# Nanobody substitutions against a CinA C-terminal domain-containing protein

This site asks a binder to satisfy charge and hydrophobicity within a small area. The target, a CinA C-terminal domain-containing protein from Bacteroidales, presents a helix studded with arginines, with nonpolar side chains and acidic residues close by. Covering an arginine strips away its water, so a binder generally has to offer a polar partner in exchange.

The target sequence: MKKADVQTRIGILLRERSETLSAAESCTGGQISHLVTMVSGSSSYYLGSVTSYAVAVKEKVLGVPAVTVERFGVVSSEVAAAMAEGVRALTGSTYSVSTTGLAEGGDERYPEGTVWIGACGPAGTRTRIYHCDLGRKGNIRRFARVALEFLEEYILENSK

The starting nanobody: EVQLLESGGGEVQPGGSLRLSCAASGFTIDDSEMSWYRQAPGKQREWVSEIWSSGIIEYAESVKGRFTISRDNAKNTLYLQMSSLRAEDTAVYYCAKDDITRFTKSNIHWGQGTLVTVKP

In silico complex, binder last:
């Protein structure tokens, strides 16, 4: 039987539970928002996103502590967690998902194609690292998909 | 075992057309996100187009209006119809299947590739 796309499955879950979603995107540049809003009726559960591409936006809009960025780098589990926590607090959503990573070009710590993903909700914040090698556009698209798969996992494990 | 076999590549003049095929086995093509990628000599692999299990289709801006992705579920085959071909479309074209499980396991299955050469 045909399996629905991840963004559709998440919408079904959130509607059934009367729960809501927000996103904090860096490297994905709005791709998560794009996937979510392509689902008909997503306005009933999707509150919005912050595209915190610059460090200043992560700090000023999402409240990511400057010391966290300095100590751990922008591509880190700590920044992914803070981004997810920040957008959840900002929007009041039940869950949030975040991405920070390297769609093109590596840094000293991580190669190109590395992303840290955060998911935040009533049970706290979880993070996961992922890697792929698909070129800039392929990486962005894959990061968004994997982020939504991780979010779905989080929601399903949060049985409340 | 997942297998993807591309075909239909070849040499063509600018402005010409080709149809690429990707015969799939080991899975049902409409249950997966399917994509085309390409890699020109000395360049990084680049995303071209994708079709979601839902039937939603997206294209890279560089090929939009010239390329059409489609699938034939009865033949378990993915297609890329290419028209108005340009020299910069010269590349090895790859079919890809996204093997993301529900809980974050991820693997991309690639075909062997088929060469498209657009003569200058």
């Amino acid at each position: 039987m045909k399996k629905a796309d991840v963004q559709t499955r998440i919408g079904i879950l959130l509607r059934e539970r009367s729960e809501t979603l927000s996103a904090a995107e860096s490297c994905t540049g709005g791709q998560i928002s794009h996937l979510v809003t392509m689902v008909s009726g997503s306005s009933s559960y999707y509150l919005g996103s912050v595209t915190s591409y610059a460090v200043a936006v992560k700090e000023k809009v999402l409240g990511v502590p400057a010391v966290t960025v300095e100590r751990f780098g922008v591509v880190s589990s700590e920044v992914a967690a803070a981004m997810a926590e920040g957008v959840r607090a900002l929007t009041g959503s039940t869950y949030s998902v975040s991405t920070t990573g390297l769609a093109e070009g590596g840094d000293e710590r991580y190669p190109e194609g590395t992303v840290w993903i955060g998911a935040c909700g009533p049970a706290g914040t979880r993070t996961r690292i992922y890697h792929c090698d698909l070129g800039r556009k392929g990486n962005i698209r894959r990061f968004a998909r994997v982020a939504l798969e991780f979010l779905e996992e989080y929601i399903l494990e949060n049985s409340k | 075992e997942v297998q993807l076999l591309e075909s239909g590549g070849g040499e063509v003049q600018p402005g010409g057309s080709l149809r690429l095929s990707c015969a799939a086995s080991g899975f049902t093509i409409d249950d997966s996100e399917m994509s085309w990628y390409r890699q020109a000599p000395g360049k990084q692999r680049e995303w071209v187009s994708e079709i979601w299990s839902s039937g939603i289709i997206e294209y890279a801006e560089s090929v939009k209006g010239r390329f059409t992705i489609s699938r034939d579920n009865a033949k378990n085959t993915l297609y890329l119809q290419m028209s108005s071909l340009r020299a910069e479309d010269t590349a090895v074209y790859y079919c890809a299947k996204d093997d993301i499980t529900r809980f974050t396991k991820s693997n991309i299955h690639w075909g062997q590739g088929t060469l498209v050469t657009v003569k200058p």

All structures and binding outcomes here were computed, and none was measured. Residues are numbered sequentially along each chain, without an antibody numbering scheme. Each mutant was built on the running best and compared with it.

## I108L

I108, in the binder's CDR3, lay against target L134 and R142. Replacing it with leucine was predicted to weaken binding. The mutant had no reliable pose, so its new contacts were unknown. Leucine is about as large and hydrophobic as isoleucine, which suggests an effect of side-chain shape.

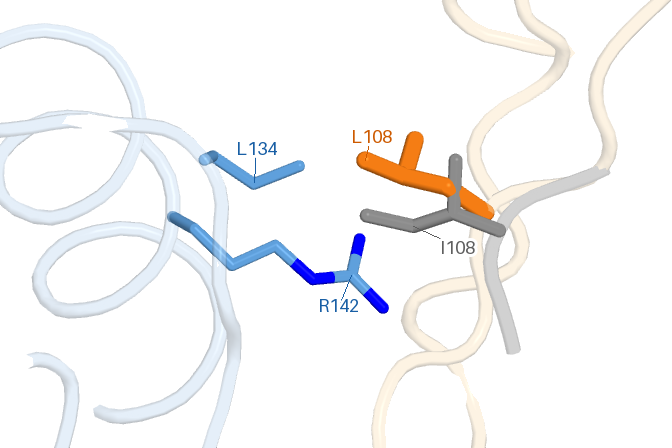
I108L beside target L134 and R142, with the old side chain in gray, the new one in orange and target residues in blue. These views use one predicted model apiece and draw its polar contacts as dashes; the discussion ignores those that don't recur across predictions.

## W52Q

In CDR2, the binder's W52 rested against target D5, L35 and R145. The glutamine mutant underperformed in silico and could not be placed with confidence. A flexible, polar amide was probably a poor replacement for an aromatic ring over the nonpolar surface of L35.

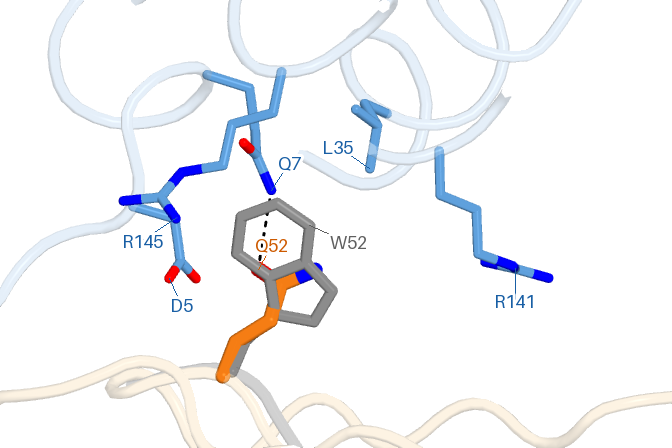
W52Q among target D5, L35, R141 and R145.

## S53N

Binder S53 hydrogen-bonded through its backbone to target K2 and D5, and through its hydroxyl to D5 and the K3 backbone. Asparagine here was predicted to weaken binding. No dependable pose emerged, but the longer side chain may have fitted poorly so close to the target's N-terminus.

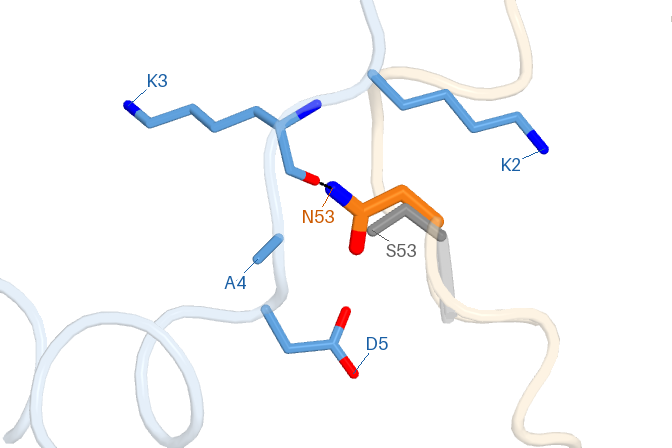
S53N next to target K2, K3, A4 and D5.

## S53R, S54R and T104S

Binder S53 and S54 both hydrogen-bonded to target D5, with S53 also holding K2 and K3. In CDR3, T104 hydrogen-bonded to target R128 and touched F150. The triple mutant underperformed in silico, and its placement was uncertain. Two arginines may have brought too much bulk and positive charge near the target's lysines, although T104S could also have contributed.

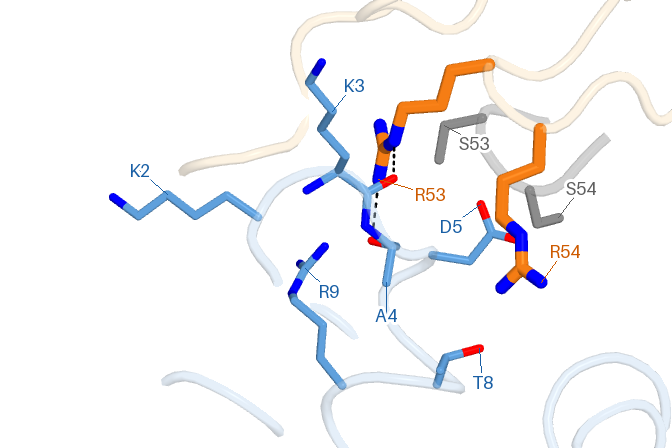
S53R and S54R near target K2, K3, D5 and R9.

## E58D

The binder's CDR2 residue E58 formed a salt bridge with target R141 and a hydrogen bond with H34. Shortening it to aspartate was predicted to weaken binding, so the starting design remained the running best. There was no trustworthy pose to inspect. Because the charge was preserved, the likely cost was reach, as aspartate may be too short to serve both partners.

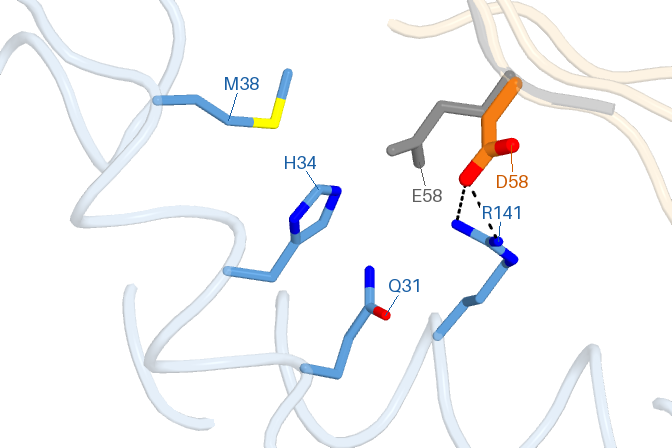
E58D with target Q31, H34, M38 and R141.

## W52F

This substitution put a smaller aromatic ring in place of binder W52, which touched target D5, L35 and R145. It was predicted to strengthen binding greatly, and the mutant became the running best.

F52 kept D5 and L35 and exchanged R145 for M38. Elsewhere, binder D31 met target K2 and binder F103 met target F150, while binder S53 and S54 each lost a hydrogen bond. The binder's acidic E33 also came close to the target's acidic D5. Taken with W52Q, the result suggests that this position favors an aromatic ring, and that a single ring fits the L35 and M38 patch better than an indole.

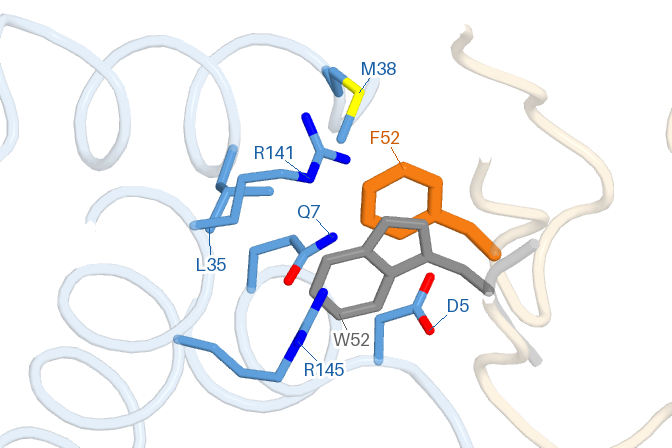
W52F with target D5, L35, M38 and R145.

## E50Y

At the start of CDR2, binder E50 formed a salt bridge with target R141. With tyrosine there, the design underperformed in silico by a wide margin and had no convincing pose. The substitution probably deprived R141 of a counter-charge, and the ring may also have crowded the interface.

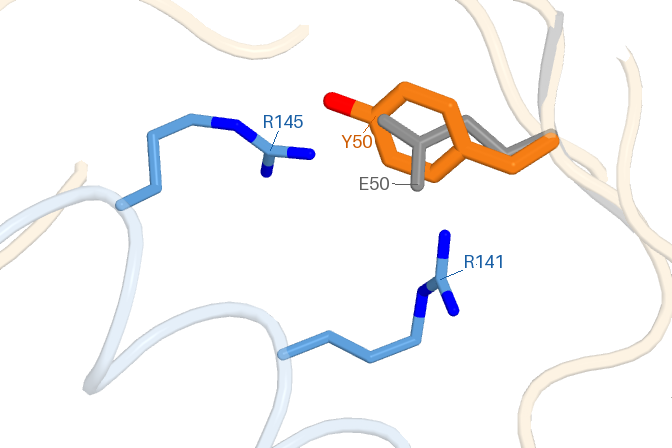
E50Y laid onto the earlier design's pose, near target R141 and R145.

## D30G, I100W and S106N

Binder I100 lay along target R142, R145 and E149. The other two positions were peripheral: D30 grazed target K2, and S106 grazed target Y130 and R142. Together the substitutions were predicted to weaken binding.

W100 touched only R145, and neither G30 nor N106 held a steady contact. Binder D31 also lost target K2. The indole may have followed the helix surface less well than isoleucine, but its effect was not isolated.

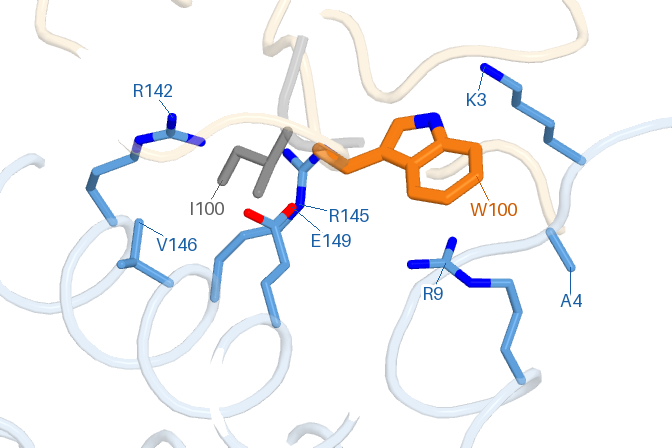
I100W near target R142, R145, V146 and E149.

## E58D on the F52 background

In the running best, binder E58 still linked target H34 and R141. This time the aspartate mutant underperformed heavily in silico, again without a reliable pose. A loss on both backgrounds supports the inference that side-chain length mattered here.

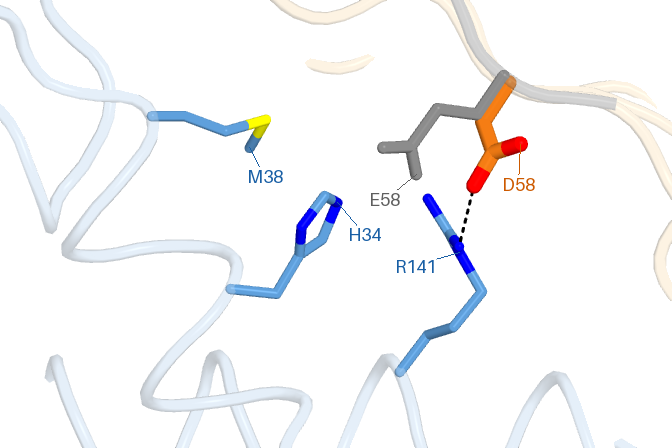
E58D beside target H34, M38 and R141.

## T101S, N107S and I108F

Within the binder's CDR3, T101 brushed target K3 and E149, N107 brushed R142, and I108 sat against L134 and R142. The three substitutions left predicted binding essentially unchanged and were not carried forward.

F108 kept both partners, S107 still skimmed R142, and S101 made no lasting contact. Position 108 apparently had room for a ring, at least in this combination. The contacts do not explain why leucine had fared worse there.

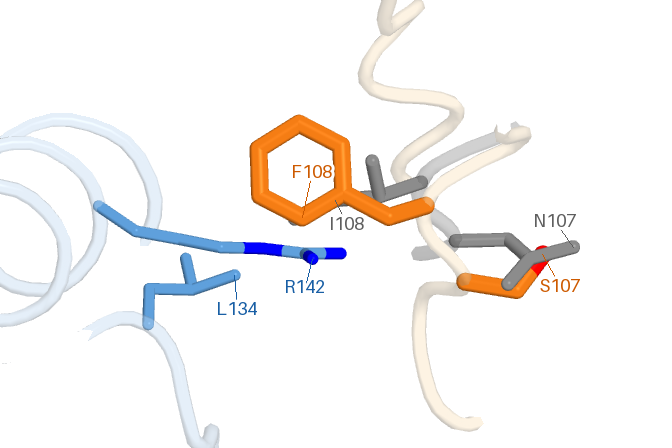
I108F and N107S beside target L134 and R142.

## E58D, F103L and I108F

Binder F103 lay among target R128, Y130, V146 and F150. Binder E58 linked target H34 and R141, and binder I108 touched target L134 and R142. This combination was predicted to weaken binding sharply.

D58 kept the R141 salt bridge but lost the H34 hydrogen bond, consistent with insufficient reach. L103 left its patch and only grazed target E153, while F108 retained just L134. E58D had already been very costly alone, so any added cost of the other two was unclear.

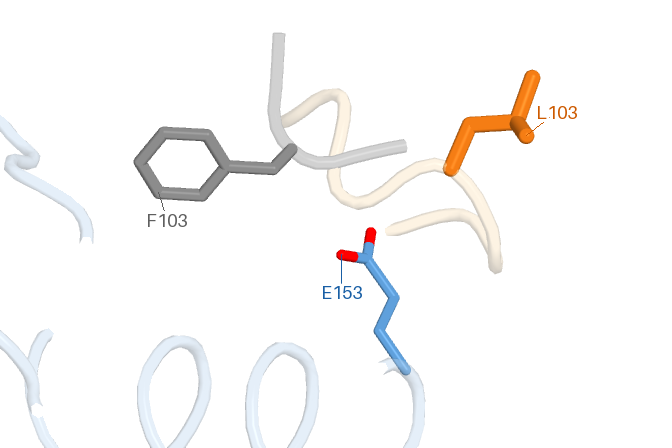
F103L near target E153, with the old binder laid onto the new pose.

## E33M and F52Y

In CDR1, binder E33 formed a salt bridge with target R145 but also sat near the like charge of target D5. Binder F52 rested on target D5, L35 and M38. The double mutant outperformed the running best in silico, and both substitutions were carried forward.

M33 stayed against R145, giving up the salt bridge along with the unfavorable pairing with D5. Y52 kept the ring's contacts and added a hydrogen bond to target R141. Relief of repulsion, the new hydroxyl, or both could account for the gain.

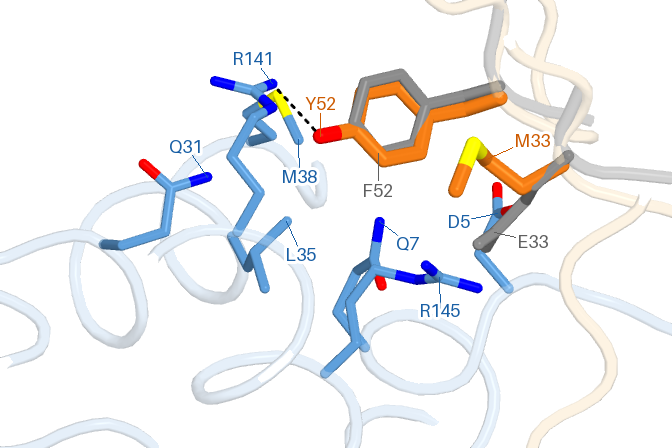
F52Y and E33M with target D5, L35, M38, R141 and R145.

## E58Q and F103E

Binder E58 still held target H34 and R141, and binder F103 now touched target R128, F150 and E153. A large weakening of binding was predicted for this pair, and the complex could not be modelled with confidence. Glutamine kept the length at position 58 but removed the charge, while glutamate at 103 replaced a ring with an acid near E153. Either could have been responsible.

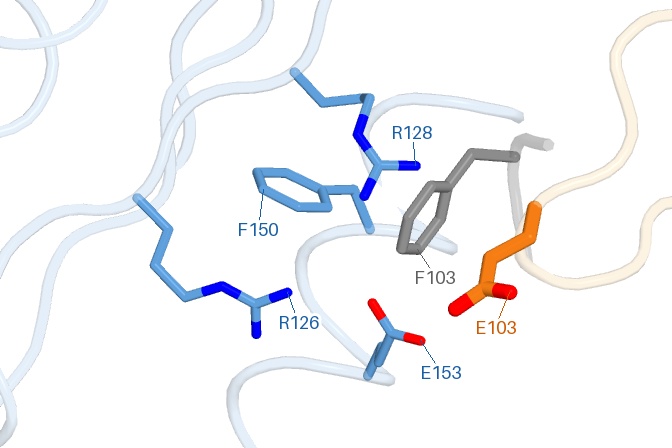
F103E laid onto the earlier design's pose, near target R128, F150 and E153.

## S32G, M33P and I57T

Binder M33 leaned on target R145, whereas S32 and I57 had no persistent contact with the target. The mutant outperformed in silico and became the running best with all three substitutions.

P33 remained against R145, G32 lightly touched target D5, and T57 stayed out of contact. Binder E50 gained a salt bridge with R145, and binder D31 met target K3. Binder S53 settled against target A4 while losing its hydrogen bond to the K3 backbone. Glycine and proline both alter backbone preferences, so a reshaped CDR1 may have helped its neighbors engage, though no single substitution can be credited.

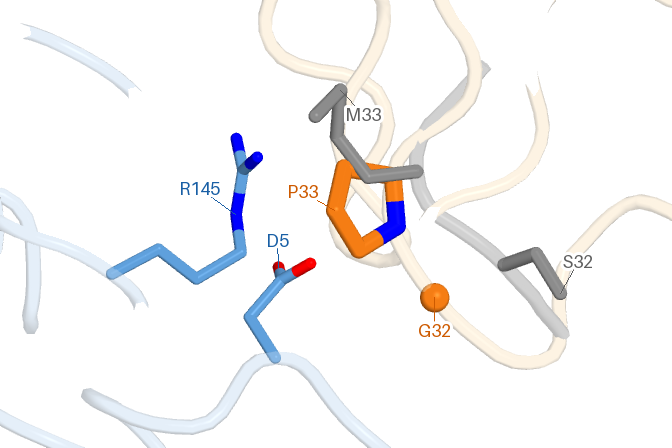
M33P and S32G beside target D5 and R145.

## P33D, D98I and R102H

Binder P33 touched target R145. In CDR3, D98 formed salt bridges with target R142 and R145, and R102 did so with target E153 and E157. Changing all three was predicted to weaken binding severely, and no credible pose was found. The likely causes could not be separated: D98I removed a counter-charge from the arginines, R102H replaced a cation with a mostly neutral ring, and P33D returned an acid to the vicinity of target D5.

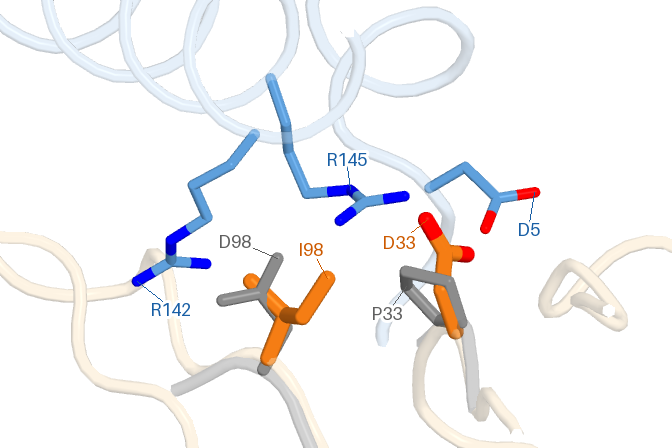
D98I and P33D laid onto the earlier design's pose, near target D5, R142 and R145.

## What the predictions favor

The best design overall carried S32G, E33P, W52Y and I57T. It far outperformed the starting nanobody in silico, and its interface was predicted with confidence.

Its sequence: EVQLLESGGGEVQPGGSLRLSCAASGFTIDDGPMSWYRQAPGKQREWVSEIYSSGITEYAESVKGRFTISRDNAKNTLYLQMSSLRAEDTAVYYCAKDDITRFTKSNIHWGQGTLVTVKP

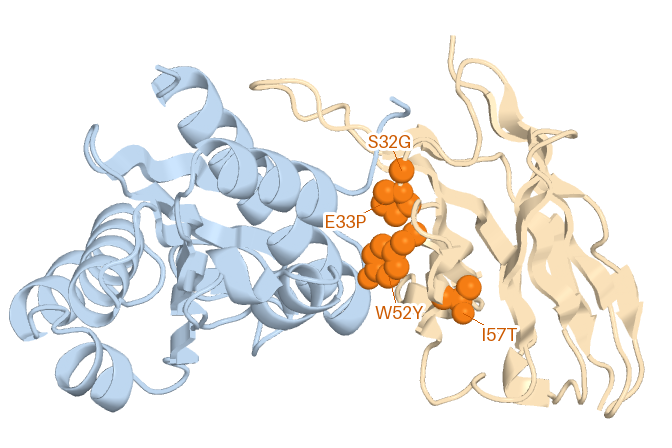
The whole final complex, with the target in pale blue, the binder in pale orange and side chains that differ from the start as orange spheres.

The predictions favor acids at binder positions 50, 58 and 98, facing target R141, R142 and R145. The evidence was clearest for E50 and E58, and position 58 appeared to need glutamate's length to reach target H34 as well. Binder R102 supplied the opposite charge for target E153 and E157, although neither it nor D98 was changed alone.

Over target L35 and M38, they favor phenylalanine or tyrosine at binder position 52. Binder Y37, I108 and W110 covered target L134, while binder W47, I100 and F103 offered nonpolar surfaces to target R141, R142 and R128, respectively. A small serine suited position 53, and both gains involving position 33 placed an uncharged residue there.

The predictions argue against shortening the binder's E58, replacing E50 with tyrosine, enlarging S53, or using glutamine at 52 or leucine at 108. More tentatively, since these came only in combinations, they also disfavor tryptophan at 100, loss of the ring at 103, and removal of the charges at 98 and 102.